Biochemist: Which part of the target does this nanobody cover?

Structural biologist: The target is a PqqD family protein from Candidatus Thiomargarita nelsonii. The binder sits on a greasy patch built from helix residues P36, T37, L40, L58 and F62, with L70 from a nearby loop. Around it lie polar and acidic residues: E16, N19 and E20 on one side, E67, E69 and D73 on another. All three CDRs reach F62, and framework residues Y37, R45 and R47 hydrogen-bond around F62 and Q63.

Biochemist: Here are the two chains, each numbered sequentially.

Target: MKTNKPSRKSDILLQEIGNEVFLYDPSKGNLHVLNPTAILVWNQCDGEHTLTEIEENLRENFQVADEIELHSDVIEIVQNFTELGVLSNNEVING

Starting binder: DVQLQASGGGSVQAGGSLRLSCVASQNIYFAVATGWYRQVPGSQRERVALIFFSRIDYAGSVEGRFTISRDNAKNSIYLQMNNLKPEDSAVYYCRADTMGSYWGQGTQVTVSS

Backbone model:
């Protein structure tokens, strides 16, 4: 089930430690290592962009060639954020 | 903030080579996008070479002649430019995206016929 416009929980923090980037959830005390490519997607999970719009923004911002596949990468990253519990629970299908 | 310092530009005759360097003021290990763009006056900056989501993407006009590389230990991004043509003349800007988007100040490449 896709979230129409994924939104970060407001208390989740990005932290840079050494050569790695983490999401820190202070309510649970959990740290989650981010794949570096996930940072670009995380920054657009602001409740204002659909997954398609996130992909389009990345393509336009970087002028990515059409043959470079991004769609499955964006979906997988957002699914991982959902599984980690770092996205808002309000992100059920908007009708 | 990450500051990027581009260097290595200059004047060269057609067929020649140049190597551009871009040194970051901070660790760019987390950079998920790094690349080189170029601009001629009156035009938008256009992608030349991009490392993006661990893939390398070249503009068609430079493929086979230019090679981008990244050395995280030196916080550096490079562009090896071979078989240069007059149409490659432009200001070349490096770019790195970490938690924000950062650009170098540019370095001029001029290729004479």

Structural biologist: One caution: the structures and every change in binding we discuss come from a computational model; none of it has been measured.

Biochemist: Understood. The starting binder is our baseline. Is it improved by R95T+T98E, both in CDR3?

Structural biologist: It appears not; predicted binding worsens. In the baseline, R95 hydrogen-bonds to N61, side chain and backbone, and lies against F62, while T98 only grazes I39. The model finds no reliable placement for the variant. Threonine is shorter and uncharged, so it probably can't replace R95's reach, but the pair doesn't tell us how much T98E matters. The baseline stays.

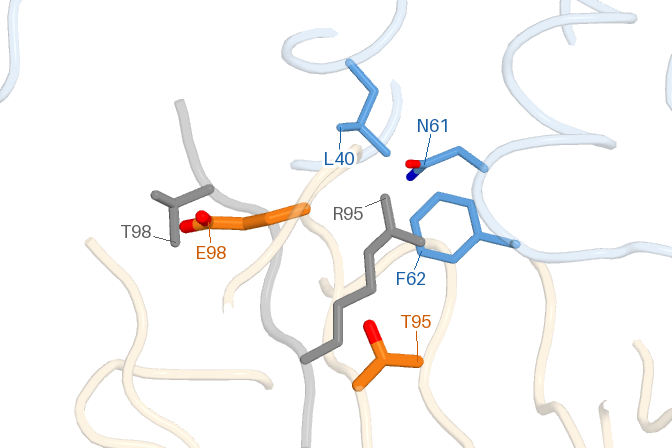
Close-up of R95T+T98E near L40, N61 and F62 of the target, with the old side chains gray, the new ones orange and the target's residues blue. Throughout, dashed lines are the polar contacts of just the one model drawn; the description keeps to bonds found in a majority of the models.

Biochemist: Before I put R55Y+D57F on the order sheet, tell me: does it hurt binding to the target?

Structural biologist: Yes, the model expects binding to suffer. These CDR2 residues are both charged: R55 forms a salt bridge with D73 and rests on I68, and D57 hydrogen-bonds to the backbone of A65. Neither tyrosine nor phenylalanine carries a charge, so the salt bridge has no substitute, which may be the main cost. The variant's own pose is too uncertain to read, and the two mutations aren't separated.

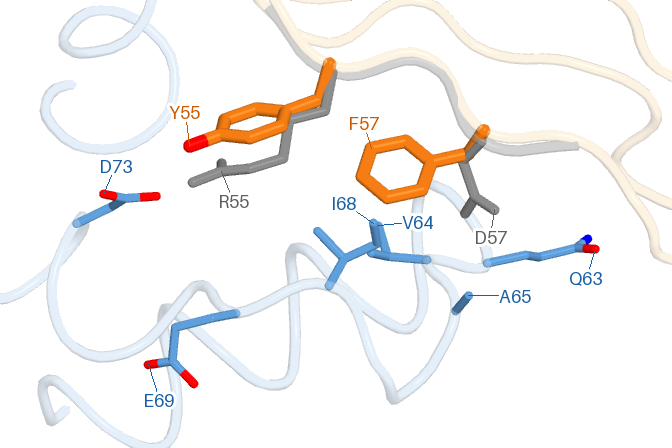
R55Y+D57F laid onto the earlier design's pose, near A65, I68 and D73 of the target.

Biochemist: How would you characterise the impact of F52P+F53L on the bound state?

Structural biologist: It is destabilised, according to the prediction. Both CDR2 phenylalanines press into the greasy patch: F52 against L40, F62, V64 and L70, F53 against T37, L40, L58 and L70. Proline and leucine are both smaller and lack the aromatic ring, so the patch is probably less well filled. Again the model settles on no clear pose, and blame can't be divided.

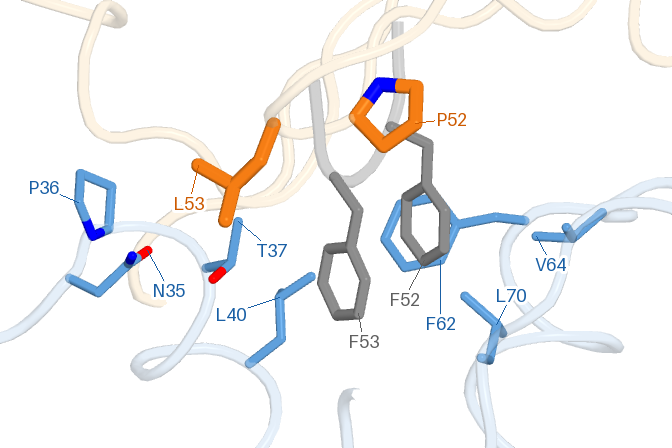
F52P+F53L laid onto the earlier design's pose, near T37, L40, F62 and L70 of the target.

Biochemist: Is the baseline improved by N27T+F53Y?

Structural biologist: It appears not; binding is predicted to worsen. N27, in CDR1, hydrogen-bonds to N19 of the target, and F53 is the same patch-filling residue as before. Tyrosine keeps the ring but adds a polar hydroxyl, which may be unwelcome beside L40, L58 and L70. With no dependable pose, N27T could equally be contributing.

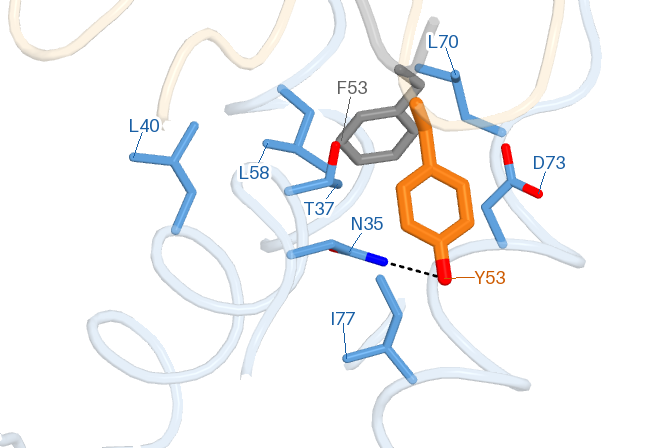
Close-up of F53Y near T37, L40, L58 and L70 of the target.

Biochemist: Before I order Y29L+L50P, does it hurt binding?

Structural biologist: Yes, by the model's estimate it does. Y29 in CDR1 lies against N19, and L50 in CDR2 against F62. Proline is a rigid residue, so it may disturb the CDR2 backbone, but that is only a guess: the pose is unclear and Y29L came along with it.

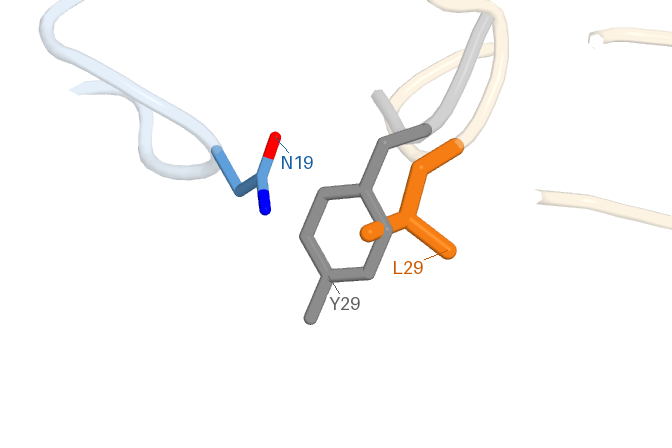
Y29L laid onto the earlier design's pose, near N19 of the target.

Biochemist: And V32K in CDR1? What does that do to the bound state?

Structural biologist: The bound state is predicted to be destabilised. V32 nestles against P36, T37 and L40. Lysine would bring a positive charge to a mostly apolar spot, a likely reason for the loss, and the model can't place it with confidence. The baseline is still the starting binder.

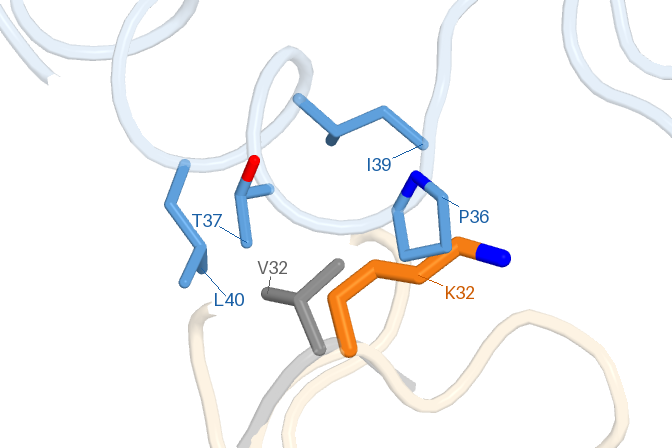
Close-up of V32K near P36, T37 and L40 of the target.

Biochemist: Is this binder improved by F30Y, also in CDR1?

Structural biologist: It appears not; the prediction is essentially unchanged. F30 touches E16, N19, E20 and V21, whereas Y30 keeps only E16 and V21. This edge of the site is more polar than the central patch, so a hydroxyl is probably tolerated here. With no gain, F30 stays.

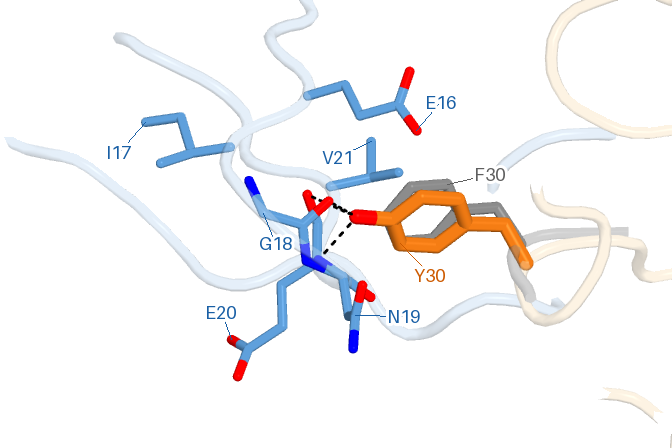
Close-up of F30Y near E16, N19, E20 and V21 of the target.

Biochemist: Before T98G goes on the order sheet: does it hurt binding?

Structural biologist: No, it's actually predicted to help. T98 makes only a glancing contact with I39; G98 grazes I39, L40 and N43. Glycine has no side chain, so it may let CDR3 settle closer, though such faint contacts hardly prove it. T98G is carried forward into the new baseline.

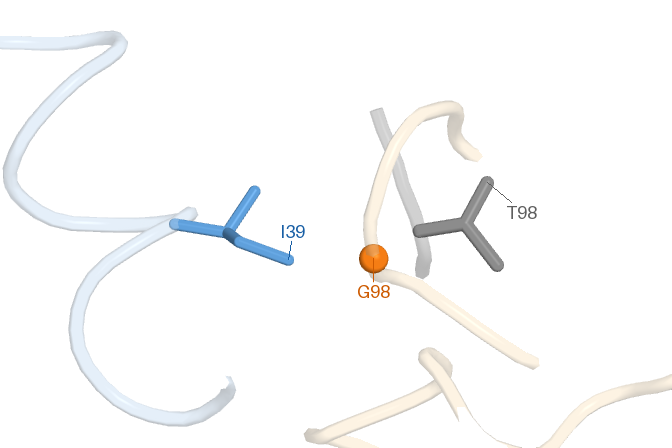
Close-up of T98G near I39 of the target.

Biochemist: On that baseline, how would you characterise the impact of F53L alone?

Structural biologist: Destabilising, the model says. F53 now touches T37 and D73; L53 touches P36 and T37 instead. Elsewhere, V32 loses T37, and R55 loses both its salt bridge with D73 and its hydrogen bond to the backbone of E69. Leucine is smaller and has no ring, so it probably supports its neighbours less well. F53 stays.

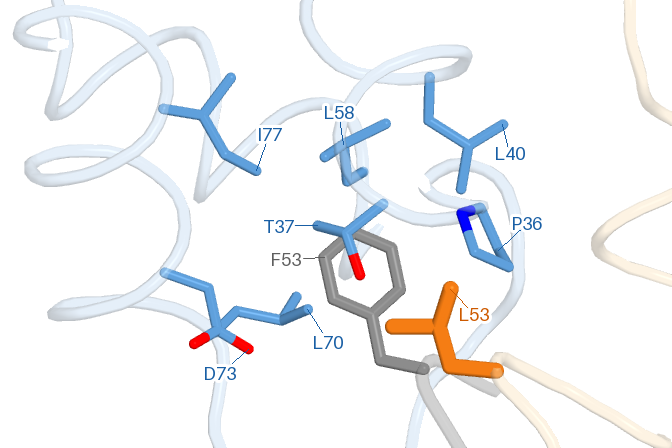
Close-up of F53L near P36, T37, L58 and D73 of the target.

Biochemist: Is the baseline improved by R55A?

Structural biologist: It appears not; predicted binding falls sharply. R55 pairs with D73 and hydrogen-bonds to the backbone of E69. Alanine can do neither, and this mutation stands alone, so losing the arginine is the likely cause. No trustworthy pose emerges for the variant.

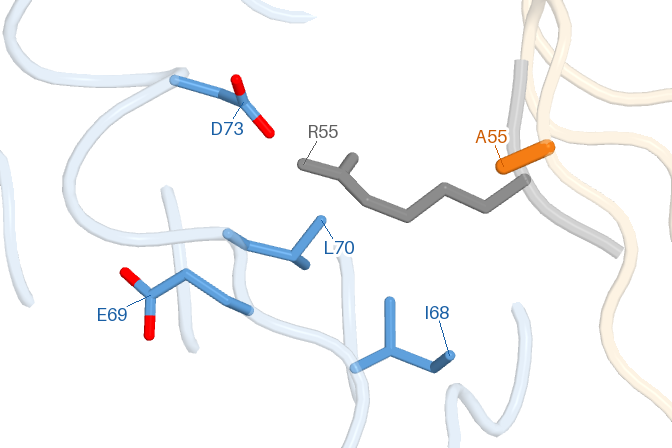
R55A laid onto the earlier design's pose, near I68, E69 and D73 of the target.

Biochemist: Before I order F52Y, does it hurt?

Structural biologist: Yes, and badly, in the model's view. F52 is surrounded by L40, F62, V64 and L70. Tyrosine differs from phenylalanine only by its hydroxyl, so a polar group in greasy surroundings is the natural suspect. The variant's pose is uncertain, and F52 remains.

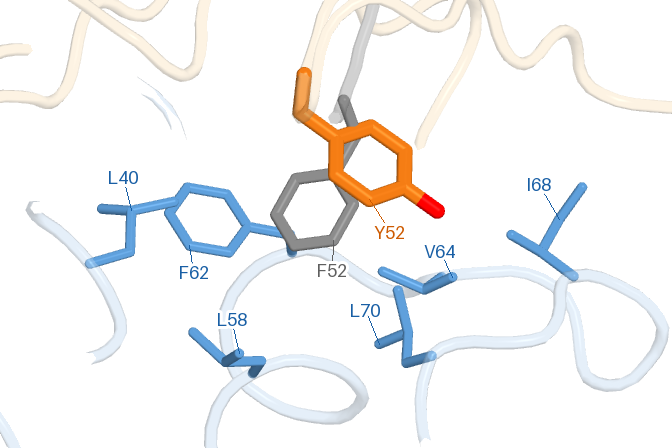
Close-up of F52Y near L40, F62, V64 and L70 of the target.

Biochemist: What about D97V in CDR3 and the bound state?

Structural biologist: It is predicted to be destabilised. Yet D97 lies against F62, and so does V97. The contacts don't explain the loss, so I'd simply note that the aspartate is preferred to valine.

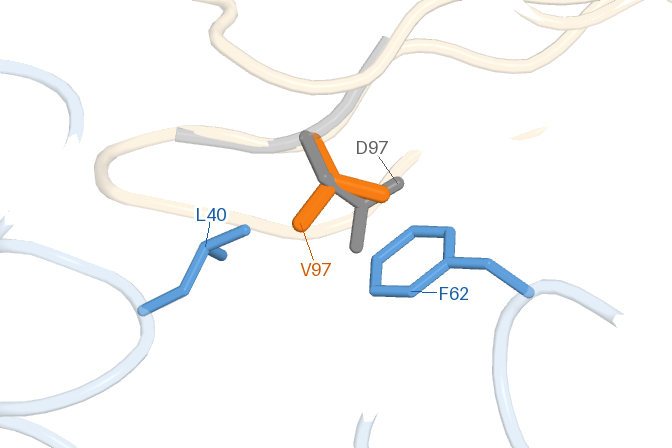
Close-up of D97V near L40 and F62 of the target.

Biochemist: Is this binder improved by Y29H?

Structural biologist: It appears not; the model sees practically no difference. H29 still lies against N19 and adds a hydrogen bond to its backbone. Meanwhile D57 ends up near E67, and two negative charges should repel, which might offset that gain. Y29 stays.

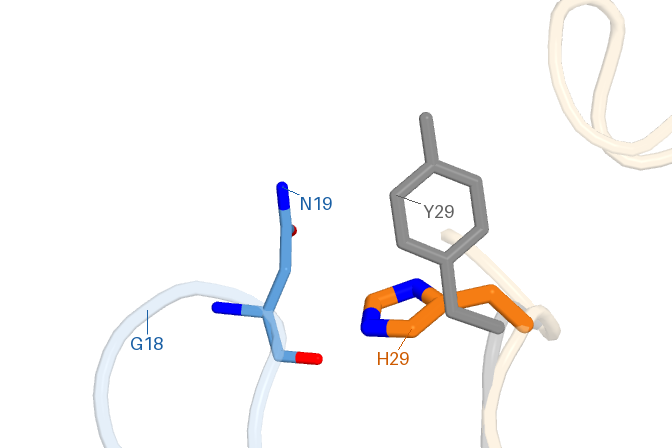
Close-up of Y29H near G18 and N19 of the target.

Biochemist: Before F30H+F53H goes on the order sheet, does it hurt binding?

Structural biologist: Yes, a large loss is predicted. F30 sits by E16, N19, E20 and V21; F53 by T37 and D73. Histidine is more polar than phenylalanine, which probably suits the greasy patch poorly. The model offers no firm pose, and the pair doesn't show which histidine does more harm.

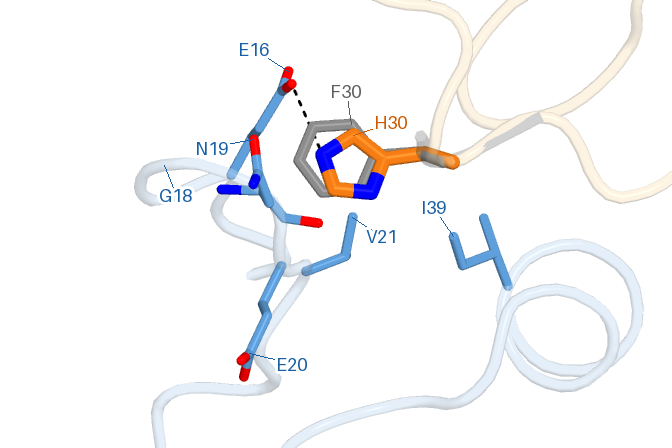
Close-up of F30H near E16, N19, E20 and V21 of the target.

Biochemist: How would you characterise the impact of F30L+F52L?

Structural biologist: The bound state is predicted to be stabilised. L30 keeps all of F30's contacts and adds P36. L52 keeps F62 and L70 but gives up L40 and V64, while M99 in CDR3 gains I39. Leucine is smaller but still apolar, so it probably remains at home at both positions. Both mutations join the baseline, their shares unknown.

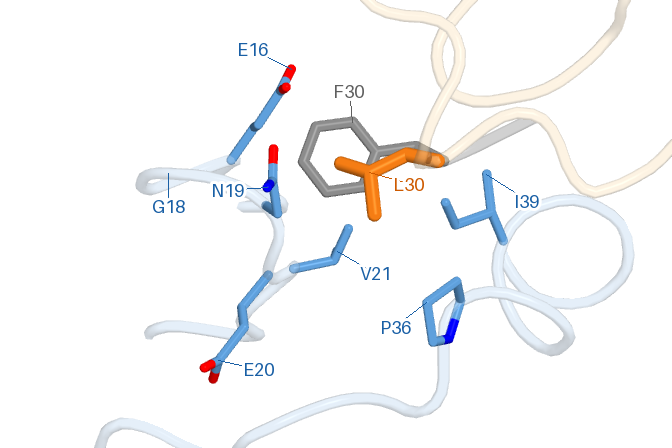
Close-up of F30L near E16, E20, V21 and P36 of the target.

Biochemist: Is the new baseline improved by S54G+D57S in CDR2?

Structural biologist: It appears so, by prediction. That's surprising from contacts alone: D57 gives up its hydrogen bond to the backbone of A65, S57 keeps only I68, and R55 no longer touches I68. Residue 54 has no steady contact either way. One possible reason is that serine removes a negative charge from the neighbourhood of E67. Both are carried forward, with the credit unresolved.

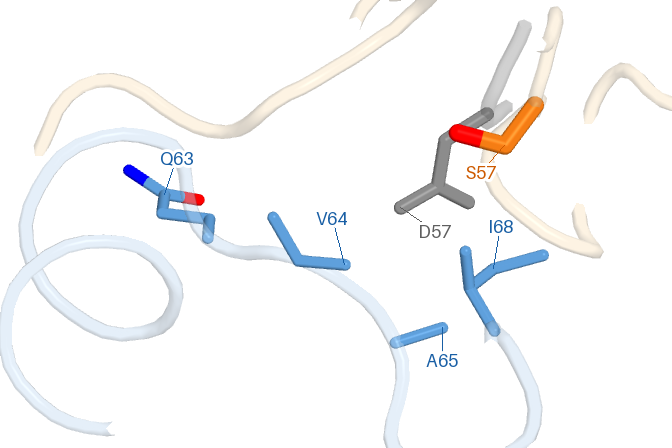
Close-up of D57S near Q63, A65 and I68 of the target.

Biochemist: Before I order F53E, does it hurt?

Structural biologist: Yes, severely, the model predicts. F53 touches T37, L58, L70 and D73. Glutamate would put a negative charge beside greasy residues and the equally negative D73, so a penalty is unsurprising. No credible pose is found, and F53 stays.

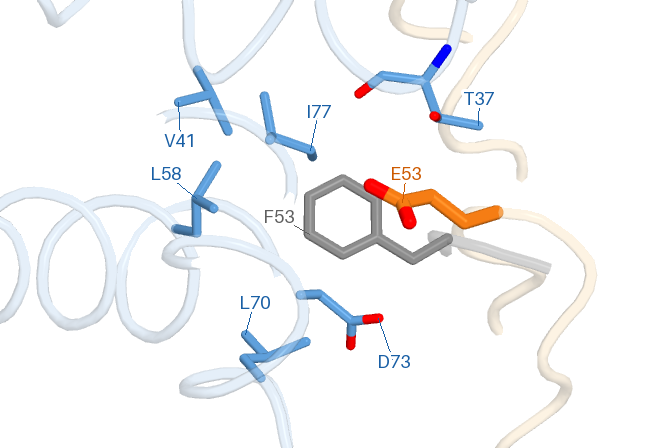
F53E laid onto the earlier design's pose, near T37, L58, L70 and D73 of the target.

Biochemist: And L50I? What does it do to the bound state?

Structural biologist: It is predicted to be stabilised. I50 still lies against F62, as L50 did. Around it, Y37 gains contact with Q63, L52 with F62, and R47 a salt bridge with E67. Isoleucine is as greasy as leucine but shaped differently, which may help the neighbours settle. L50I is carried forward.

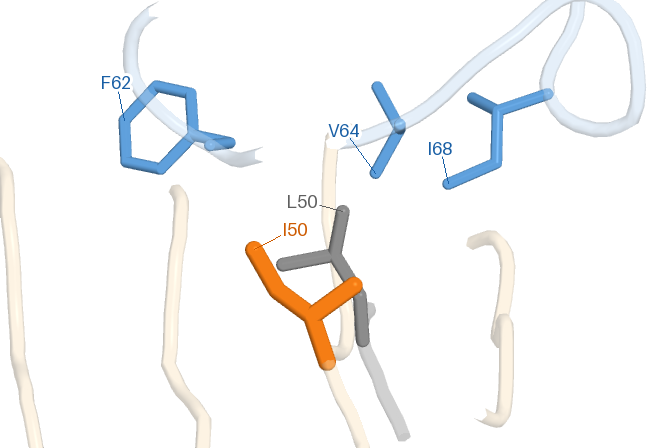
Close-up of L50I near F62, V64 and I68 of the target.

Biochemist: So which design finishes as the overall best?

Structural biologist: This last one, carrying F30L, L50I, F52L, S54G, D57S and T98G. It is predicted to bind far better than the starting binder, with a confident modelled interface.

Final binder: DVQLQASGGGSVQAGGSLRLSCVASQNIYLAVATGWYRQVPGSQRERVAIILFGRISYAGSVEGRFTISRDNAKNSIYLQMNNLKPEDSAVYYCRADGMGSYWGQGTQVTVSS

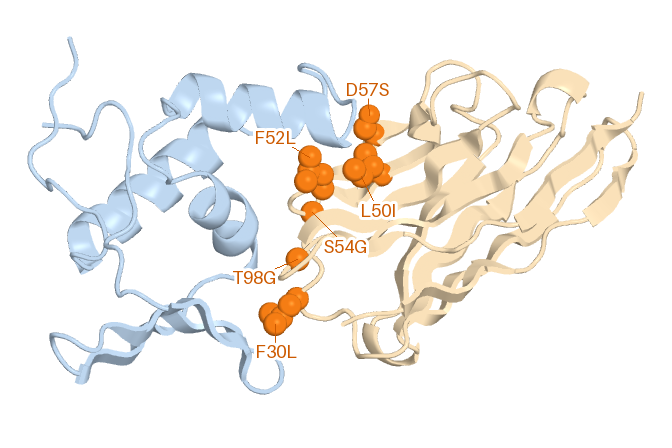
The whole final complex, with the target pale blue, the binder pale orange and the side chains that differ from the start shown as orange spheres.

Biochemist: What does this target want from a binder, then?

Structural biologist: The predictions favor a greasy CDR2 core against the patch around F62 and L70. Position 53 wants phenylalanine: leucine alone costs binding, glutamate costs far more, and tyrosine and histidine fared poorly in pairs. Position 52 wants an apolar side chain without a hydroxyl; leucine did well, though alongside F30L. Position 50 favors isoleucine over leucine, and proline is doubtful there.

Biochemist: And the charged and polar positions?

Structural biologist: Keep R55 for D73 and E69; its loss alone is very costly. R95, with its hydrogen bonds to N61, looks worth keeping, though it was only tested in a pair. D97 beats valine for reasons the contacts don't show. At 57, serine may suit the acidic surroundings better than aspartate, with S54G sharing any credit.

Biochemist: And CDR1 and the tip of CDR3?

Structural biologist: Keep 32 apolar; lysine is disfavored. Position 30 is more forgiving: tyrosine is neutral, and leucine belongs to a winning pair. Position 29 accepts tyrosine or histidine. At 98, glycine is favored over threonine. Above all, avoid putting polar or charged groups into the greasy patch, and avoid giving up the arginine that answers D73.